Client: What is the target, and where does the binder sit?

Consultant: It is a HicB family antitoxin from a type II toxin-antitoxin system of Parahaliea. A nanobody is modelled against a site made of strands, loops and a neighbouring helix.

Client: Here is the target: MIKMMEVNGFRATVDYDPDIEMFRGEFVGLNGGADFFSDSVKGLKREAERSLKEFIAVCEERGLPVKKDYSGRFNVRVDPQLHEEAVQVARAAGISLNKLVEKALEHELKDSA

And the starting nanobody: QVQLQESGGGLVEAGGSLRLSCLGSGLLSRFTTIGWFRQAPGKEREFVASIQISGFYRNYADSVKGRFTISRDNAKNTVYLQMSSLKPEDTAVYYCAGFRSGSRSVWGQGTQVTVSS

Folding the sequences together gives this model.
């Protein structure tokens, strides 16, 4: 089971790994990756803070941004029929296909949260 | 699908060095993280070090900081654990493991490291 936690404005997924009998956390949205391991729920926050602090320190040493840089541009491949329907719906609504897709993503992400 | 195999273990005197290798049967880039863990007889398995496959971050247990270094060689599809200033307390079977969100971890068979005093 995957859970989310927040540490100093950054989010991490947390899951229990039965093979090592430990929790593994992994930050999302970093310019790279950082994970942490703890054998207890109590230790998760401490290890997450330590891992994040060290990740940030490395970024500062290398002159890199800490957060992942998302341009807002990406490519998708969808069913051709779905593509045609999306174009038609966007036109009927008076918006661009990009705007339609953005709205659809917003809806899906709110429902998944 | 990717299998991991450790090598490089052995007997070494206290204060000595060893380099462990973790070789993937397929590309290690299929994991987000490769980690080293160890288990001494009668003890629980413990975290030693980990490395982000597509990045620069490396994580170490406090007990090995300053003595162990984790690294990778993409061309050889291998992750290394360089162990220095070894102590009898470092005696254990060492395992490498691969982690990817949404998948069970993948483990090697282990390699024995024995540090004599």
């Amino acid at each position: 089971m995957i859970k989310m936690m927040e540490v100093n404005g950054f989010r991490a997924t947390v899951d229990y790994d039965p093979d090592i009998e430990m929790f593994r956390g992994e930050f999302v949205g970093l310019n790279g990756g950082a994970d942490f391991f703890s054998d207890s729920v109590k230790g998760l926050k401490r290890e997450a803070e330590r891992s994040l602090k060290e990740f940030i320190a490395v970024c500062e040493e290398r002159g890199l941004p800490v957060k992942k840089d998302y341009s807002g541009r990406f490519n998708v491949r969808v069913d051709p029929q779905l593509h045609e329907e999306a174009v038609q719906v966007a036109r009927a609504a008076g918006i661009s296909l990009n705007k339609l897709v953005e709205k659809a993503l917003e809806h899906e992400l709110k429902d998944s949260a | 699908q990717v299998q991991l195999q450790e090598s490089g273990g052995g007997l070494v005197e206290a204060g000595g060095s060893l380099r462990l290798s973790c070789l993937g049967s397929g590309l290690l880039s299929r994991f987000t993280t490769i980690g080293w863990f160890r288990q001494a007889p009668g003890k629980e398995r413990e975290f030693v070090a980990s490395i982000q496959i597509s990045g620069f971050y490396r994580n170490y247990a406090d007990s090995v900081k300053g003595r162990f270094t984790i690294s990778r060689d993409n061309a050889k599809n291998t992750v290394y654990l360089q162990m220095s200033s070894l102590k009898p307390e470092d005696t254990a079977v060492y395992y490498c493991a691969g982690f990817r969100s949404g998948s069970r971890s993948v483990w090697g068979q282990g390699t024995q490291v024995t540090v004599s005093s």

Consultant: Numbering is sequential along each chain, with no antibody scheme. All structures and outcomes here are computed, without experimental confirmation.

Client: If T32R and F56H were the binder's only changes, would binding remain the same?

Consultant: No, it is predicted to decrease. Originally, T32 in CDR1 hydrogen-bonds to target R24, and F56 in CDR2 lies against target F55, V58, C59, R62 and L64. Histidine may be too polar for that largely hydrophobic patch, but the variant cannot be placed reliably, and either mutation could be responsible.

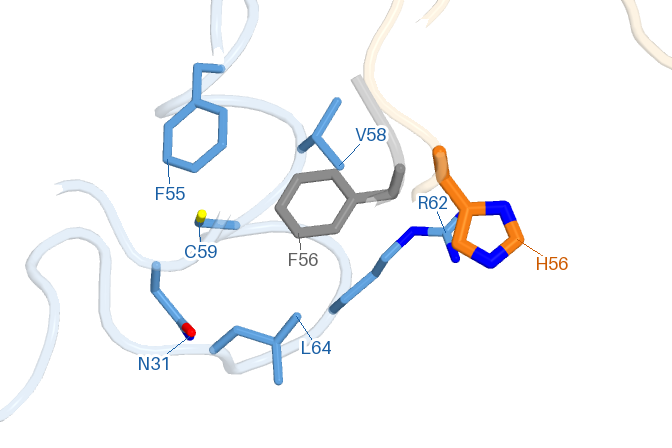
F56H near target F55, V58 and L64, with the old side chain gray, the new orange and target residues blue. Here and below, any dashes link polar atoms that lie close in one sampled model; the text follows the consensus of the predictions, so the two can differ.

Client: Any binding penalty from Y57W with F99Q?

Consultant: Yes, a predicted penalty. Y57 in CDR2 contacts target A34, S51, E54 and F55, while F99 in CDR3 covers target I20, R24 and F37. No dependable pose emerges; crowding at 57 or losing the ring at 99 could contribute.

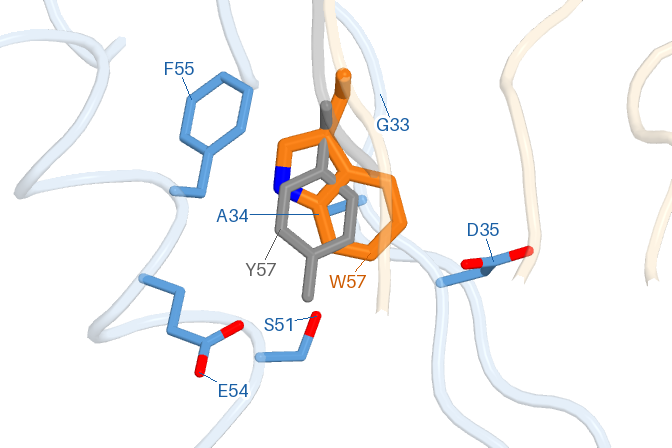
Y57W beside target A34, S51, E54 and F55.

Client: Would N59L hurt how this binder sticks?

Consultant: No, it is predicted to help. This CDR2 position trades hydrogen bonds with target R50 and the D35 backbone for packing against target S51, suggesting that a nonpolar side chain suits it. N59L enters the working design.

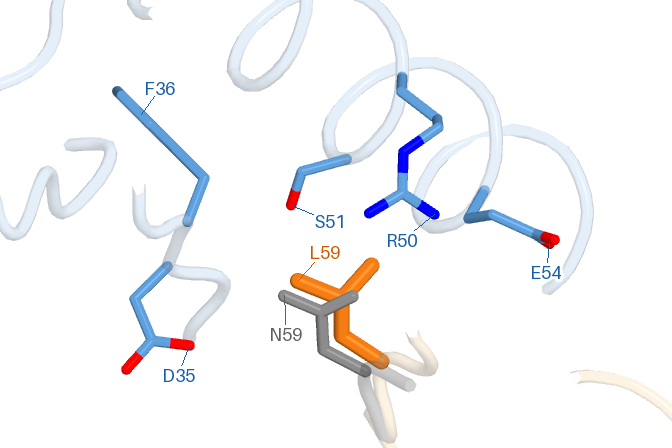
N59L near target D35, R50 and S51.

Client: Is binding lost with T32I?

Consultant: Yes, predicted binding declines. The hydrogen bond to target R24 disappears, and isoleucine only grazes target E26. This charged spot seems to prefer a hydroxyl.

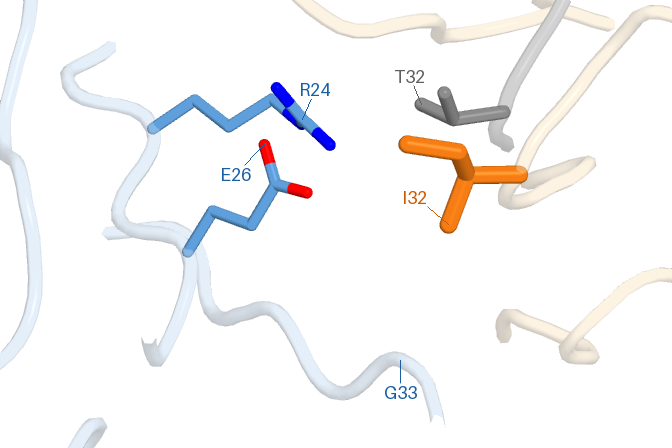
T32I beside target R24 and E26.

Client: Weaker or stronger: the binder with Y57F?

Consultant: Stronger, in the prediction, so it is kept. Hydrogen bonds to target S51 give way to packing, while the ring still meets target A34, E54 and F55. Perhaps those bonds do not repay the cost of stripping water from the hydroxyl.

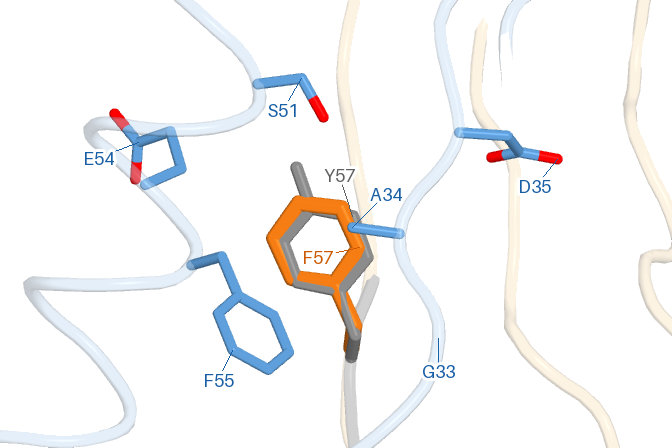
Y57F among target A34, S51, E54 and F55.

Client: Rate F57M with S105K: helps, hurts, or neutral?

Consultant: Hurts, as modelled. M57 keeps target E54 and F55 but loses A34 and S51. In CDR3, K105 replaces a hydrogen bond to target D17 with salt bridges to D17 and D19, yet binder K65 and R104 lose theirs. The losses apparently outweigh the new charge pairs.

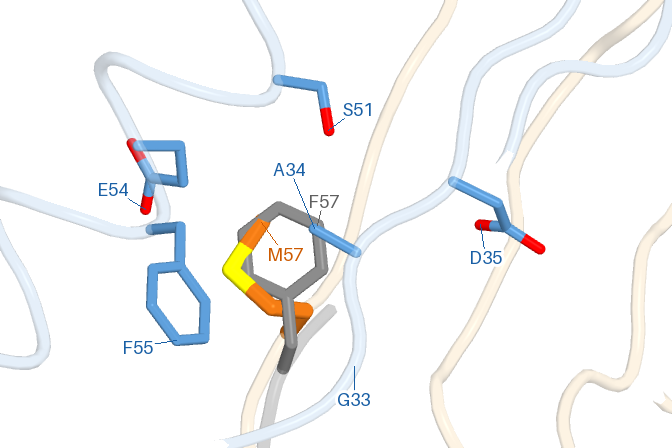
F57M near target A34, S51, E54 and F55.

Client: With T32R and F57I as the only differences, would binding stay the same?

Consultant: No, it is expected to fall sharply, and the variant has no trustworthy placement. T32 only skims target R24 and E26 beforehand, whereas F57 is well packed against the helix. Losing that ring is a plausible cause, though arginine may contribute.

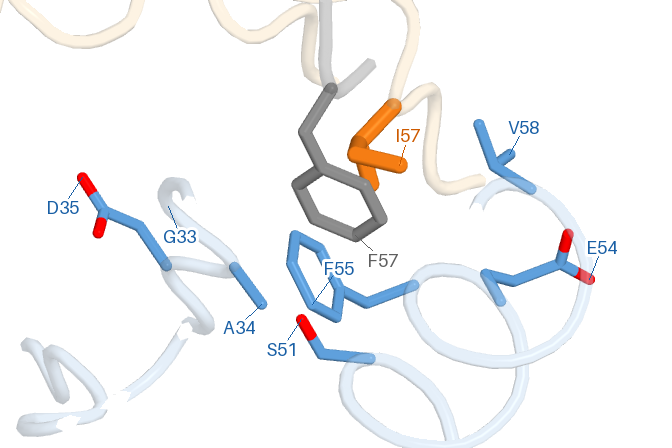
F57I beside target A34, E54 and F55.

Client: Any penalty from Q52S?

Consultant: Yes, a large predicted one. Q52 in CDR2 rests on target G33, and with serine no convincing complex emerges. Glycine has no side chain, so reaching it may take a longer partner.

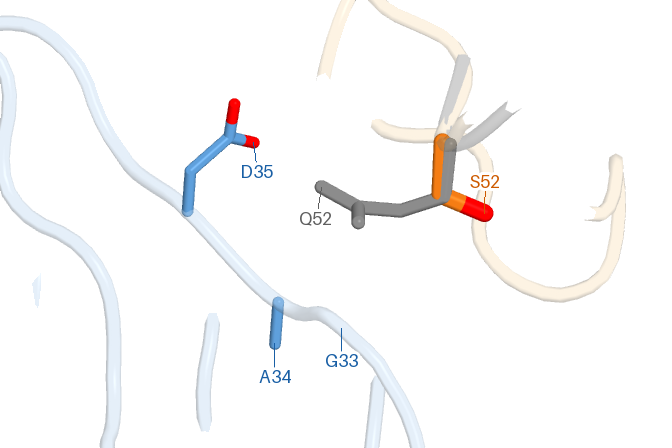
Q52S near target G33, A34 and D35.

Client: Would F57I with L59Y hurt?

Consultant: Yes, it is predicted to hurt badly, leaving the pose uncertain. Beforehand, F57 lies along the helix and L59 touches target F36 and S51. Both variants containing F57I fare very poorly, which casts suspicion on it without isolating it.

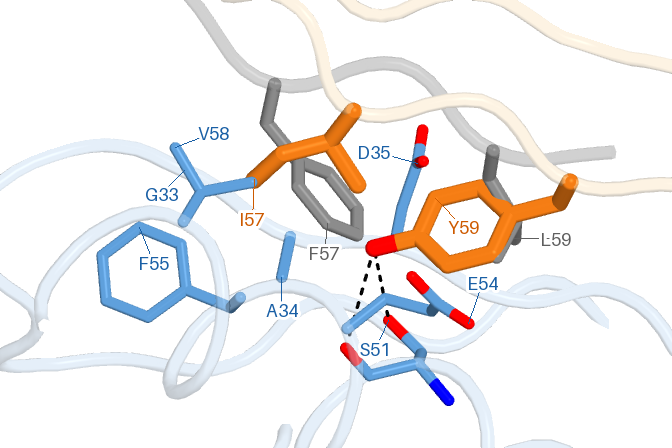
F57I and L59Y near target A34, S51 and F55.

Client: Is binding lost with S54D?

Consultant: No, predicted binding is about the same. Neither side chain at this CDR2 position touches the target consistently. The working design keeps S54.

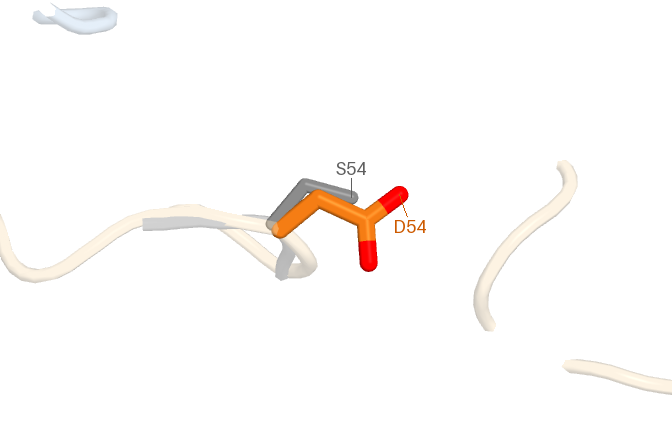
S54D, with no target residue close enough to draw.

Client: Weaker or stronger with F99Y?

Consultant: Weaker, by prediction. The ring keeps target R24 and F37 but loses I20, and binder S101 loses its hydrogen bond to target E26. The added hydroxyl may shift CDR3.

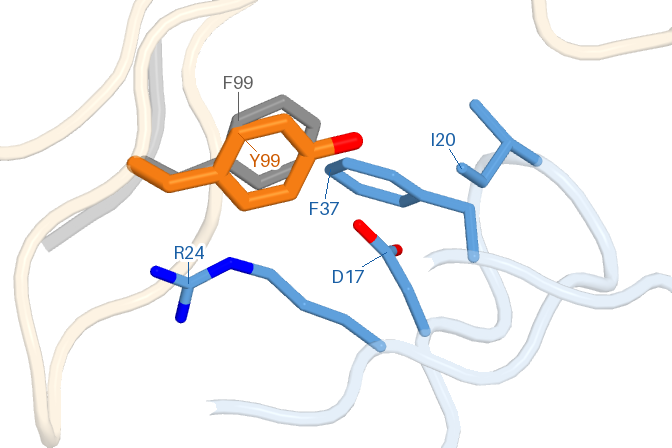
F99Y among target I20, R24 and F37.

Client: How would you rate Q52M with R104L?

Consultant: It helps predicted binding, and both are kept. M52 extends the packing from target G33 to A34, while L104 gives up a salt bridge with target D19. Binder F56 also swaps target R62 for N31. Methionine's flexible, nonpolar chain may fit better, but the credit cannot be divided.

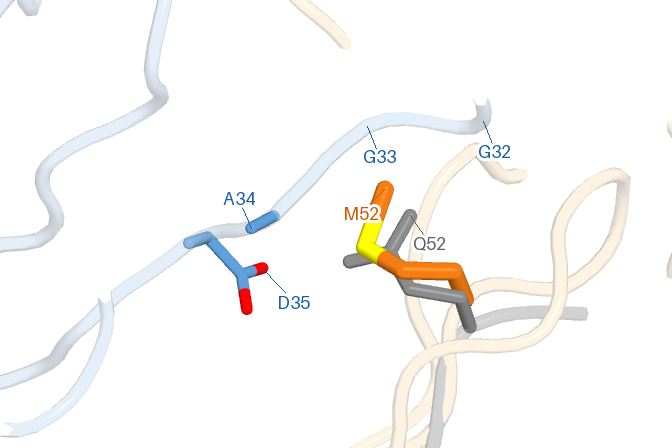
Q52M beside target G33 and A34.

Client: If S101I were the only change, would binding hold?

Consultant: No, it is predicted to drop steeply. A CDR3 hydrogen bond to target E26 becomes glancing contact with target T13 and E26. Binder framework residues F37, R45 and F47 also lose contacts, suggesting that the bulkier side chain disturbs the wider fit.

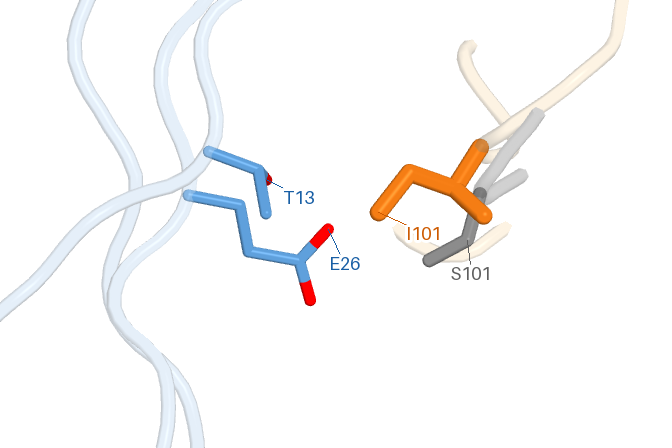
S101I near target T13 and E26.

Client: Any penalty from L28I with T32D?

Consultant: Yes, a computed penalty. Position 28 makes no lasting contact either way. D32 loses the hydrogen bond to target R24 and brings negative charge near target E26, so repulsion is plausible.

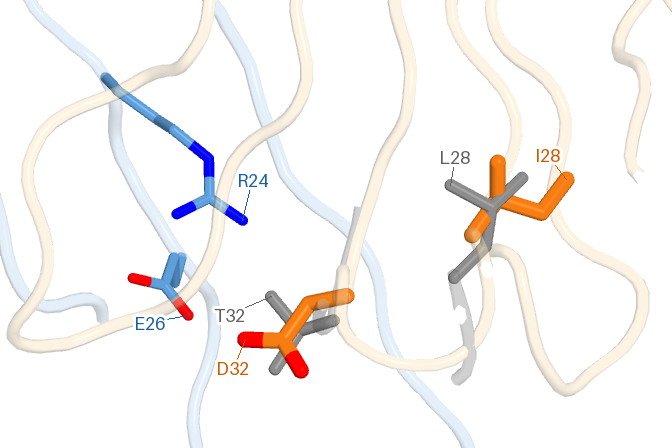
T32D and L28I, with target R24 and E26.

Client: Would S54D hurt the current working design?

Consultant: Yes, this time it is predicted to hurt. Neither residue engages the target steadily, so the contacts do not explain the difference.

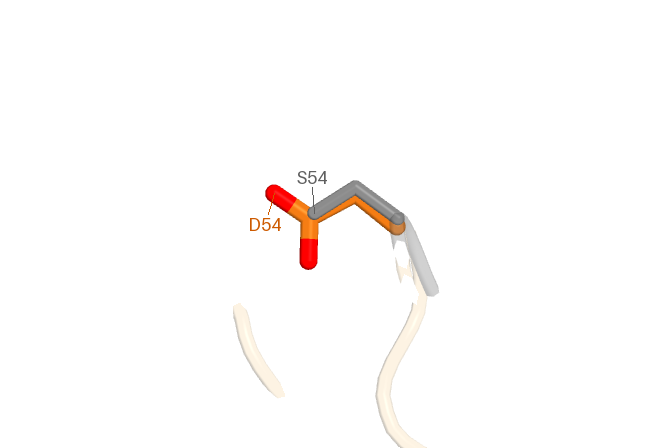
S54D, with no target residue within drawing range.

Client: Is binding lost with F56Y and S105E?

Consultant: Yes, predicted binding declines greatly, with no reliable arrangement. Tyrosine adds a hydroxyl where F56 meets target F55, V58 and L64, and glutamate puts an acid where S105 hydrogen-bonds to acidic target D17. Either could be unwelcome.

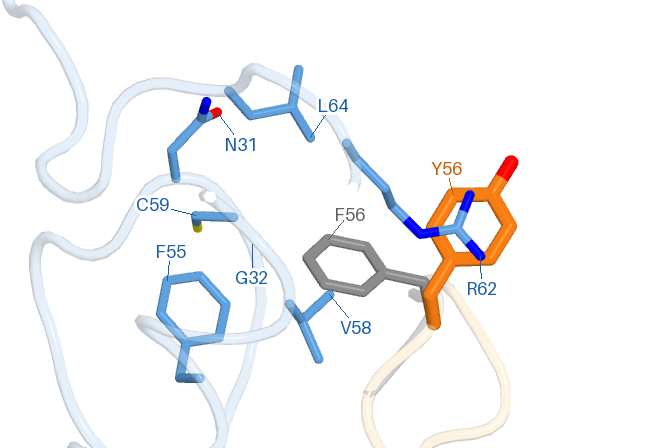
F56Y near target F55, V58 and L64.

Client: Weaker or stronger with T33S and R58A?

Consultant: Stronger, as modelled, and both carry forward. S33 keeps the hydrogen bond to target D35 and regains one to R24 that the starting design has. Position 58 has no stable contact, but binder M52 now reaches target D35, and binder F57 reaches target V58. Smaller side chains may let the loops settle closer.

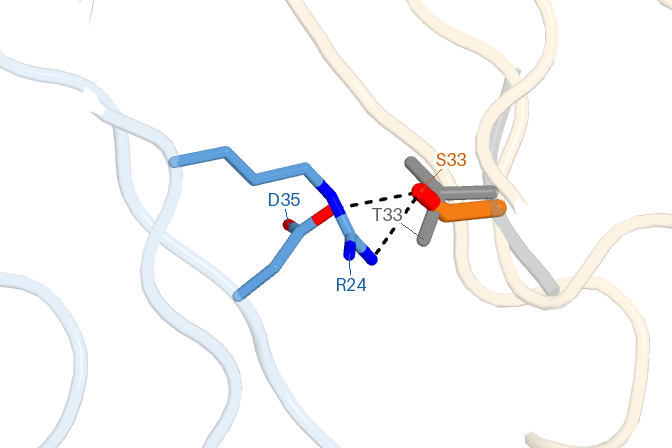
T33S beside target R24 and D35.

Client: Rate S50N with S105Y: helps, hurts, or neutral?

Consultant: Hurts considerably, in the prediction. N50 retains the hydrogen bond to target D35 and adds contact with target F37. Y105 leans on target D17 instead of hydrogen-bonding, and binder F57 loses target V58. Extra bulk may unsettle the fit.

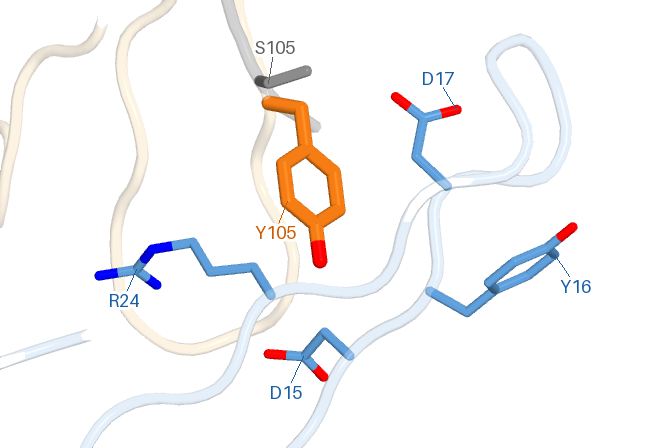
S105Y near target D15, D17 and R24.

Client: If F57Y and S105Y were the only differences, would binding remain the same?

Consultant: Yes, predicted binding is about level, so neither is kept. Y57 regains hydrogen bonds to target S51 but loses V58. Y105 leaves target D17, while binder S103 and L104 pick up contacts with target D15, D17 and I20. Gains and losses may cancel.

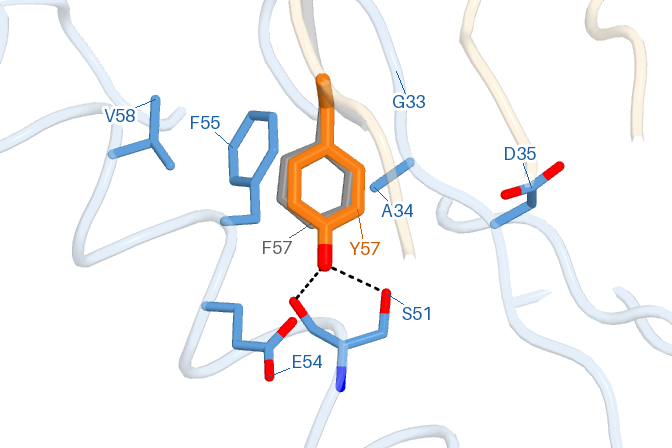
F57Y beside target S51, F55 and V58.

Client: Which design comes out best?

Consultant: The one carrying T33S, Q52M, Y57F, R58A, N59L and R104L, predicted to bind far better than the start, with a confidently modelled interface: QVQLQESGGGLVEAGGSLRLSCLGSGLLSRFTSIGWFRQAPGKEREFVASIMISGFFALYADSVKGRFTISRDNAKNTVYLQMSSLKPEDTAVYYCAGFRSGSLSVWGQGTQVTVSS

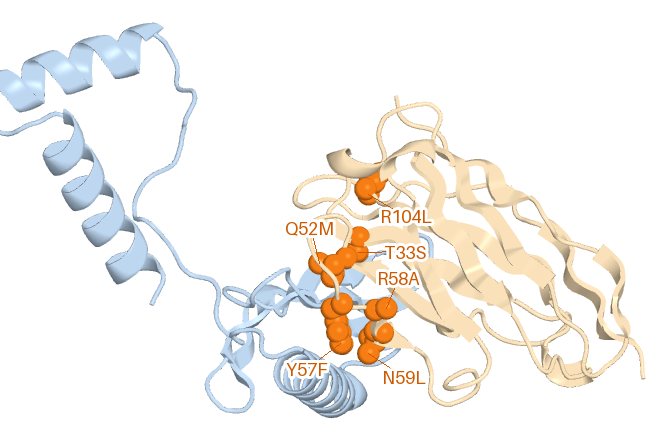
The final complex, with the target pale blue, the binder pale orange and side chains that differ from the start as orange spheres.

Client: What does this target want from a binder?

Consultant: The predictions favor a nonpolar CDR2 face: M52 across target G33 to D35, F56 and F57 against the helix around target F55, and L59 on target F36 and S51. At 57, phenylalanine beats tyrosine when changed alone, though tyrosine is tolerated.

Along the charged strands, they favor small hydroxyl side chains: T32, S33 and S50 for target R24 and D35, and S105 for target D17. Serine is also preferred to isoleucine at 101, although its hydrogen bond is absent from the final model. Binder F99 and framework F37, F47 and W107, the last three never varied, cover the patch around target I20 and F37.

The predictions argue against serine at 52, isoleucine at 32, tyrosine at 99 and, less consistently, aspartate at 54. More tentatively, because the evidence comes from paired mutations, they disfavor charge at 32 or 105, a more polar ring at 56, and losing the ring at 57.